# Replacements in an antibody Fv against a WYL domain-containing protein

The target was a WYL domain-containing protein from Crateriforma.

Target sequence: MTERELKRMRSLLMKASDPDRYAARIQYIDADGKVTDRIISPIRMTTPTTVRALCLQREEVRQFRLASIRTIELVPAHEVTMGRESEW

Starting Fv, numbered sequentially along each chain: VH: EVQLVESGGGLVQPGGSLRLSCAASGYTFTDDEIHWVRQAPGKGLEWIGGIDPGDGYTIFSPKFKGRFTISADTSKNTAYLQMNSLRAEDTAVYYCAREDDILPFSYWGQGTLVTVSS VL: DIQMTQSPSSLSASVGDRVTITCRASSSDYRLVVHWYQQKPGKAPKLLIYSSSKLQSGVPSRFSGSRSGTDFTLTISSLQPEDFATYYCQQNLKTSTFGQGTKVEIK

All structures and binding effects here were computed rather than measured, and they may be mistaken.

## Round 1: light Y30→R

With light Y30→R, in CDR-L1, the antibody was predicted to bind more tightly. The tyrosine had rested against target P19, L54 and R84 and hydrogen-bonded to target S41. Arginine traded these contacts for a hydrogen bond to the target P19 backbone and a salt bridge with target D20, while light K54 gained contact with target E60. Pairing opposite charges probably outweighed the lost aromatic packing. The replacement was carried forward.

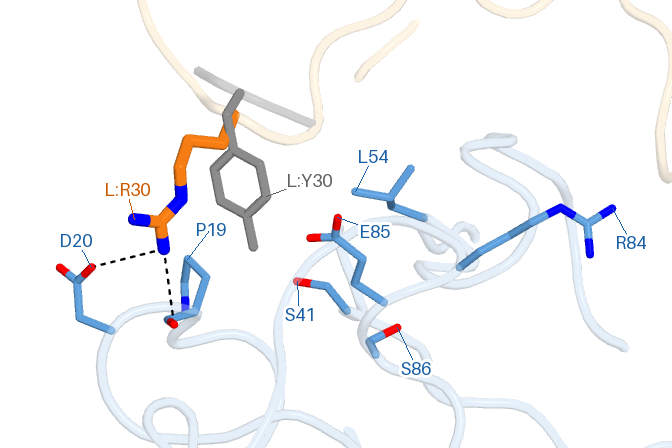
Light Y30→R, with the old side chain gray, the new one orange, and target residues including P19, D20, S41 and L54 blue. Here and below, any dashes link polar atoms that lie close in one sampled model; the text goes by what most predictions agree on, which may be fewer bonds.

## Round 2: light V33→L + light S51→R

Light V33→L + light S51→R was predicted to be strongly deleterious and was dropped. In the best design so far, light V33 in CDR-L1 touched target V61, and light S51 in CDR-L2 lay against target E60 and hydrogen-bonded to the V61 backbone. The variant could not be placed reliably on the target. Larger side chains may have crowded this patch, but neither replacement could be blamed alone.

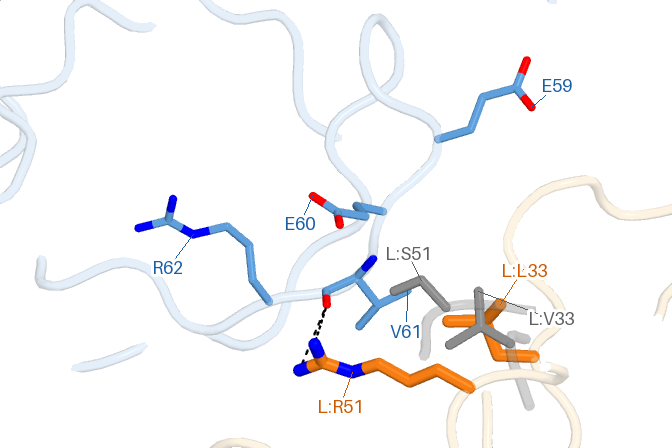
Light V33→L + light S51→R beside target E59, E60, V61 and R62.

## Round 3: light R30→T + light N92→G

The variant carrying light R30→T + light N92→G was predicted to bind more weakly and was set aside. Threonine made no lasting target contact, giving up the arginine's bonds to target P19 and D20. In CDR-L3, glycine preserved the hydrogen bond from the light 92 backbone to target R52. The lost arginine contacts were therefore the likelier cause, although glycine might also have loosened its loop.

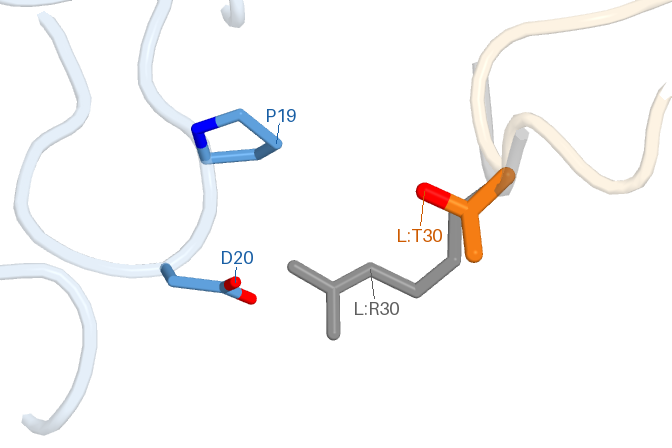
Light R30→T beside target P19 and D20.

## Round 4: light S51→G

Light S51→G gave a design predicted to bind far more weakly, so serine stayed. No dependable model of the complex emerged. Glycine lacks the hydroxyl that had bonded to the target V61 backbone and offers little surface to target E60. Since crowding could hardly explain this result, the serine's own contacts, or its restraint of the loop, probably mattered.

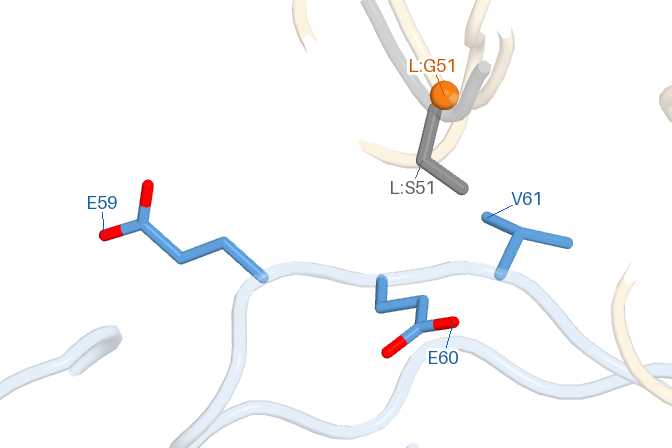
Light S51→G with target E59, E60 and V61.

## Round 5: light R31→T

In CDR-L1, light R31→T was predicted to be highly deleterious and was not kept. The arginine had hydrogen-bonded to the backbone of target S17 and P42 while lying against target P19, S41, I43 and L54. Arginine suits such a site because its long stem can pack while its tip donates hydrogen bonds. Threonine was presumably too short for this, though the variant's binding position remained uncertain.

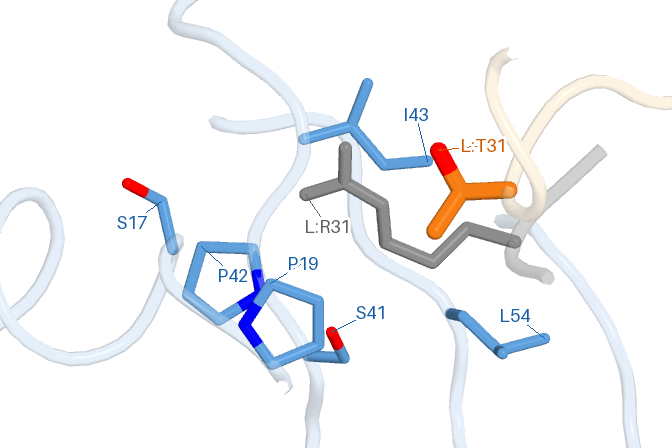
Light R31→T among target S17, P19, S41, P42, I43 and L54.

## Round 6: heavy I102→Y + light S51→Y

After heavy I102→Y + light S51→Y, the antibody was predicted to bind much more weakly, and both were discarded. Heavy I102 in CDR-H3 had leaned on target R62, just along from the target E60 and V61 held by light S51. The model found no convincing arrangement for the variant. Bulky rings may have fitted this stretch poorly, and losing the serine might itself have sufficed, so the effect of heavy I102→Y stayed unknown.

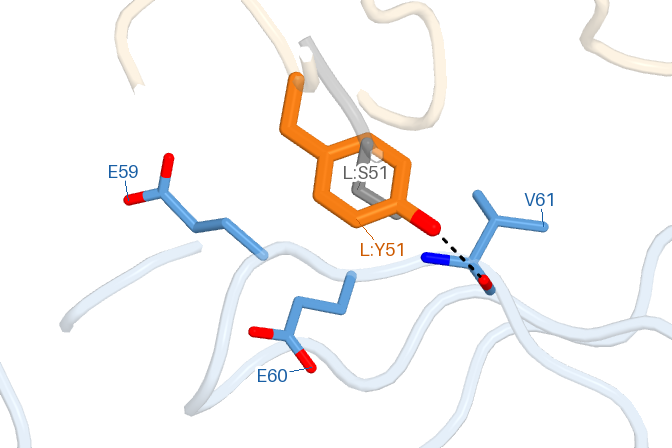
Light S51→Y near target E59, E60 and V61.

## Round 7: heavy E33→P

Heavy E33→P, in CDR-H1, was predicted to be severely deleterious, leaving the best design so far unchanged. The glutamate had hydrogen-bonded to target Q63, which a proline side chain cannot do. Proline also restricts the backbone and may have distorted the loop. Without a trustworthy bound structure, these explanations could not be separated.

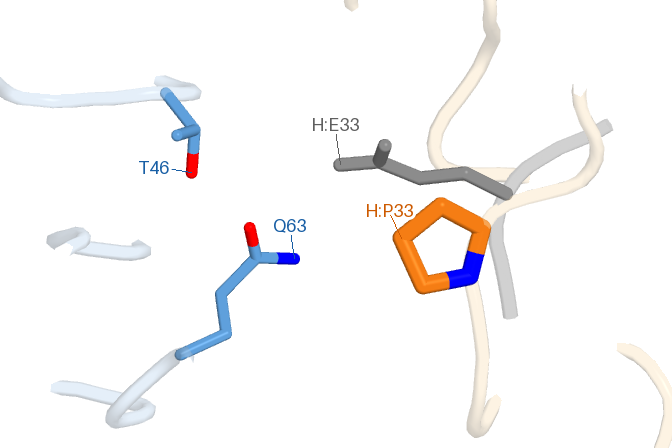
Heavy E33→P with target T46 and Q63.

## Round 8: heavy E33→N + light N92→E

The pair heavy E33→N + light N92→E was predicted to be strongly deleterious and was rejected. Its contacts could not be modelled with confidence. Asparagine is polar but shorter than glutamate and uncharged, so it may have failed to hold target Q63. Light N92 had bonded to target R52 through its backbone, which glutamate could in principle also do. Together with round 7, this suggested a need for heavy E33, without clearing the light replacement.

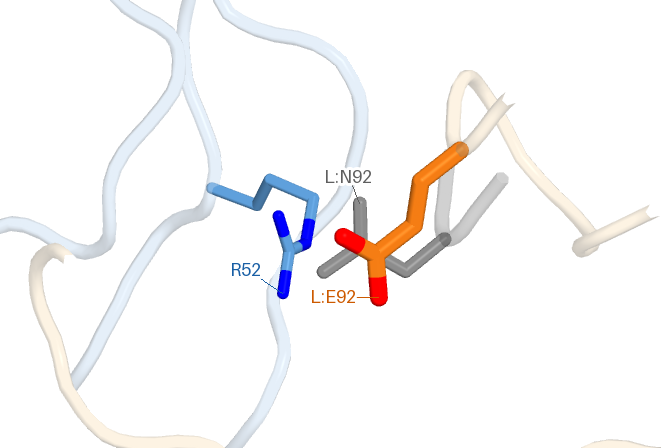
Light N92→E beside target R52.

## Round 9: heavy D55→E

With heavy D55→E, in CDR-H2, the design was predicted to bind much more tightly. Aspartate had touched and hydrogen-bonded to target T47. Glutamate maintained those interactions and extended both kinds to target T49. The charge was unchanged, so the gain probably came from reach, as an extra methylene let the carboxylate engage more of this threonine-rich turn. This became the best design so far, with light R30 retained.

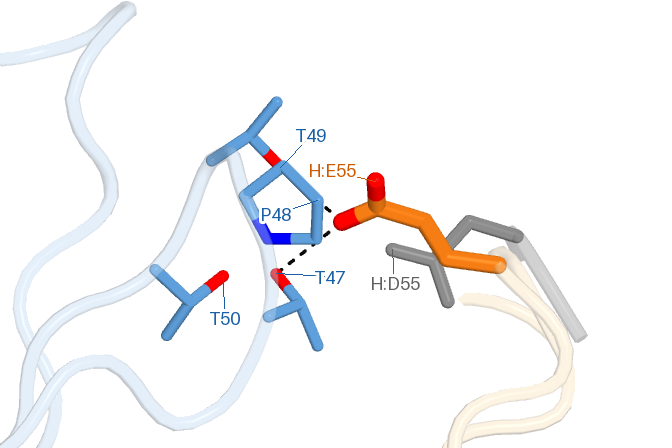
Heavy D55→E alongside target T47, P48, T49 and T50.

## Round 10: light Y50→Q

The framework replacement light Y50→Q was predicted to be deleterious and was not adopted. Tyrosine had only grazed target E60, whereas glutamine settled against it and formed a hydrogen bond. Elsewhere, however, heavy D101 lost its salt bridge with target R62. The local gain apparently did not repay that loss on the other antibody chain.

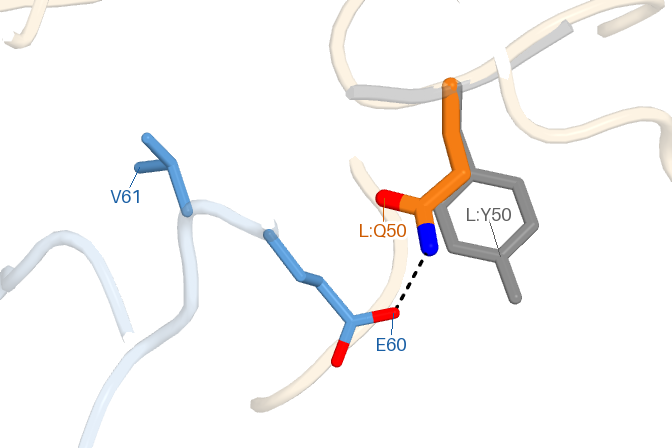
Light Y50→Q beside target E60 and V61.

## Round 11: light R30→W + light V33→D

Light R30→W + light V33→D produced a variant predicted to bind far more weakly, and neither was kept. The arginine had paired with target D20 and, in the best design so far, touched target W88. Tryptophan instead lay against target P19 and L54. Aspartate retained valine's contact with target V61, adding a hydrogen bond to its backbone and a salt bridge with target R84.

Light K54 also gained a salt bridge with target E60, but light R31 lost contact with target S41, and light S51 lost its bond to the target V61 backbone. These losses, with that of the target D20 pairing, may have outweighed everything new. Each replacement's share was unresolved.

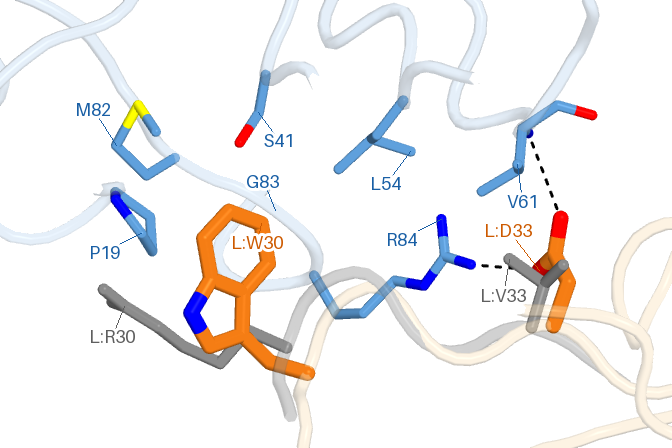
Light R30→W + light V33→D with target residues including P19, S41, L54, V61 and R84.

## Round 12: light L93→F + light K94→I

In CDR-L3, light L93→F + light K94→I was predicted to be beneficial, and both joined the best design so far. Phenylalanine sat against target I43, as leucine had. Isoleucine kept the lysine's packing and backbone hydrogen bond with target R44 but lost its contact with target I43. The contacts alone did not explain the gain. The ring may have covered target I43 better, or removing a positive charge beside target R44 may have eased repulsion, but neither replacement was tested alone.

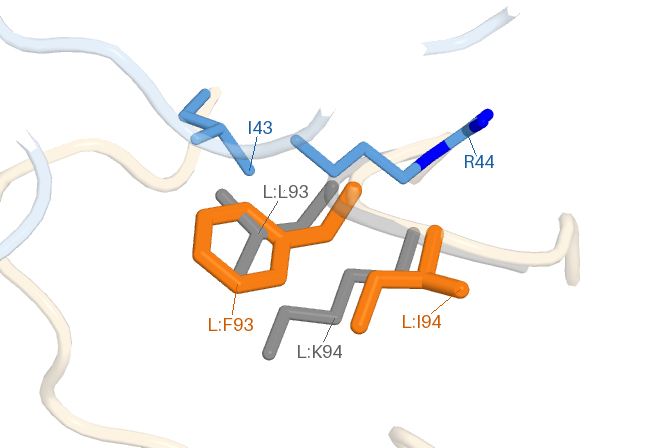
Light L93→F + light K94→I next to target I43 and R44.

## Round 13: light R31→W

With light R31→W, the antibody was predicted to bind much more weakly, so arginine remained. The variant had no reliable placement. Tryptophan offers ample packing surface, but its rigid ring probably could not reproduce arginine's bonds to the backbone of target S17 and P42. Both small and bulky substitutes had now fared badly, suggesting that this site favored arginine's shape and hydrogen-bond donors.

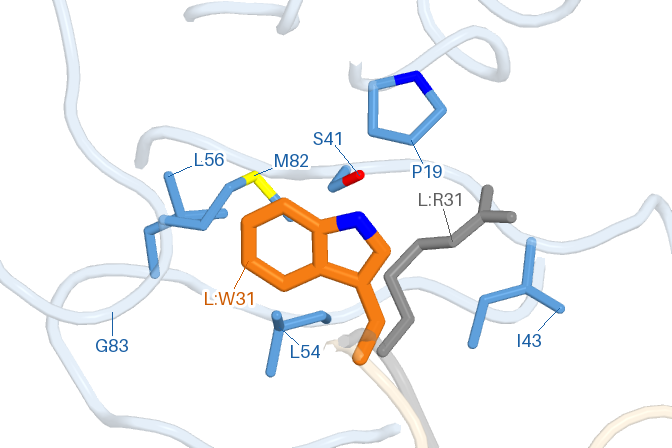
Light R31→W, superimposed on the earlier design's pose, with target residues including P19, S41, I43 and L54.

## Round 14: light K54→H

Light K54→H, in CDR-L2, was predicted to be about neutral, and lysine was retained. Histidine preserved the hydrogen bond to the target R58 backbone and added another to the target E59 backbone. An added hydrogen bond may bring little when its partners must first give up bonds to water.

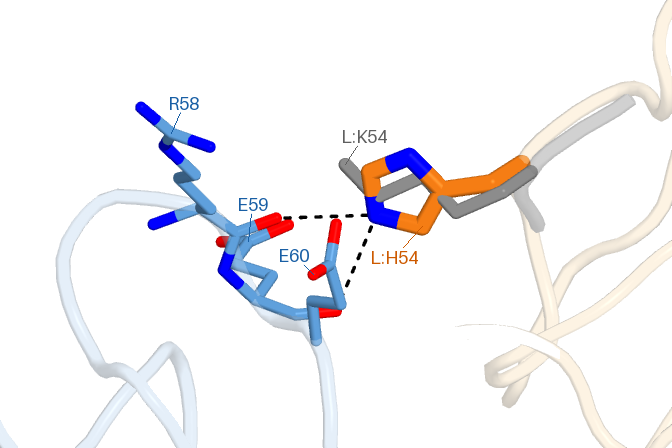
Light K54→H near target R58, E59 and E60.

## Round 15: light Y50→Q

Light Y50→Q, now tried alongside light F93 and I94, was again predicted to be deleterious and was dropped. Glutamine once more replaced a glancing contact with packing and a hydrogen bond to target E60, while the salt bridge between heavy D101 and target R62 disappeared. The repetition supported the inference that light Y50 indirectly helped position CDR-H3.

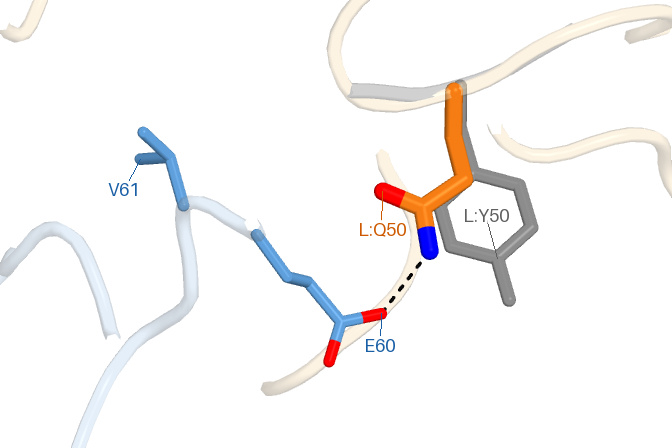
Light Y50→Q with target E60 and V61.

## The design with heavy D55→E + light Y30→R + light L93→F + light K94→I

The best design overall came from round 12. It was predicted to bind much more tightly than the starting Fv, and its interface was modelled with confidence.

Final sequence: VH: EVQLVESGGGLVQPGGSLRLSCAASGYTFTDDEIHWVRQAPGKGLEWIGGIDPGEGYTIFSPKFKGRFTISADTSKNTAYLQMNSLRAEDTAVYYCAREDDILPFSYWGQGTLVTVSS VL: DIQMTQSPSSLSASVGDRVTITCRASSSDRRLVVHWYQQKPGKAPKLLIYSSSKLQSGVPSRFSGSRSGTDFTLTISSLQPEDFATYYCQQNFITSTFGQGTKVEIK

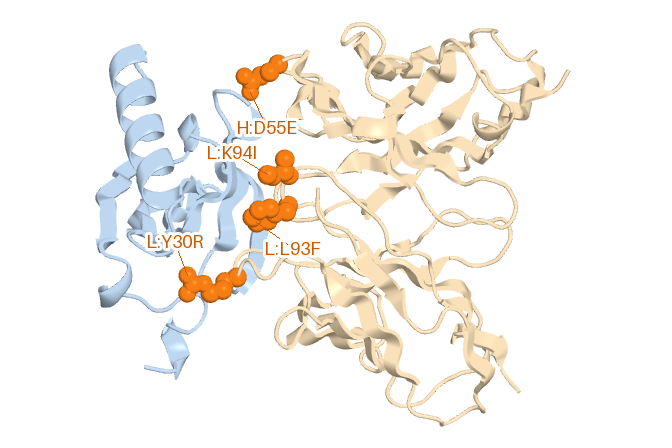
The whole final complex, with the target pale blue, the antibody pale orange and the replaced side chains as orange spheres.

## What this target wanted from a binder

On the light chain, the predictions favored arginine at 30 to pair with target D20, arginine at 31 to reach the backbone of target S17 and P42, and a small hydroxyl-bearing serine at 51 for the target V61 backbone. Hydrophobic light F93 and I94 were favored as a pair against target I43 and R44, while light 54 accepted lysine or histidine.

On the heavy chain, they favored glutamate at 55 for target T47 and T49, and at 33 for target Q63. Acidic heavy E99 paired with target R52, and heavy D101 with target R62 and R65, although neither position was varied.

The predictions argued against replacing light R31, light S51 or heavy E33, and against exchanging light Y50 for glutamine. Light V33 and heavy I102 were changed only within unfavorable pairs, so keeping them was the cautious choice. New local contacts were a poor trade when established bonds elsewhere were lost.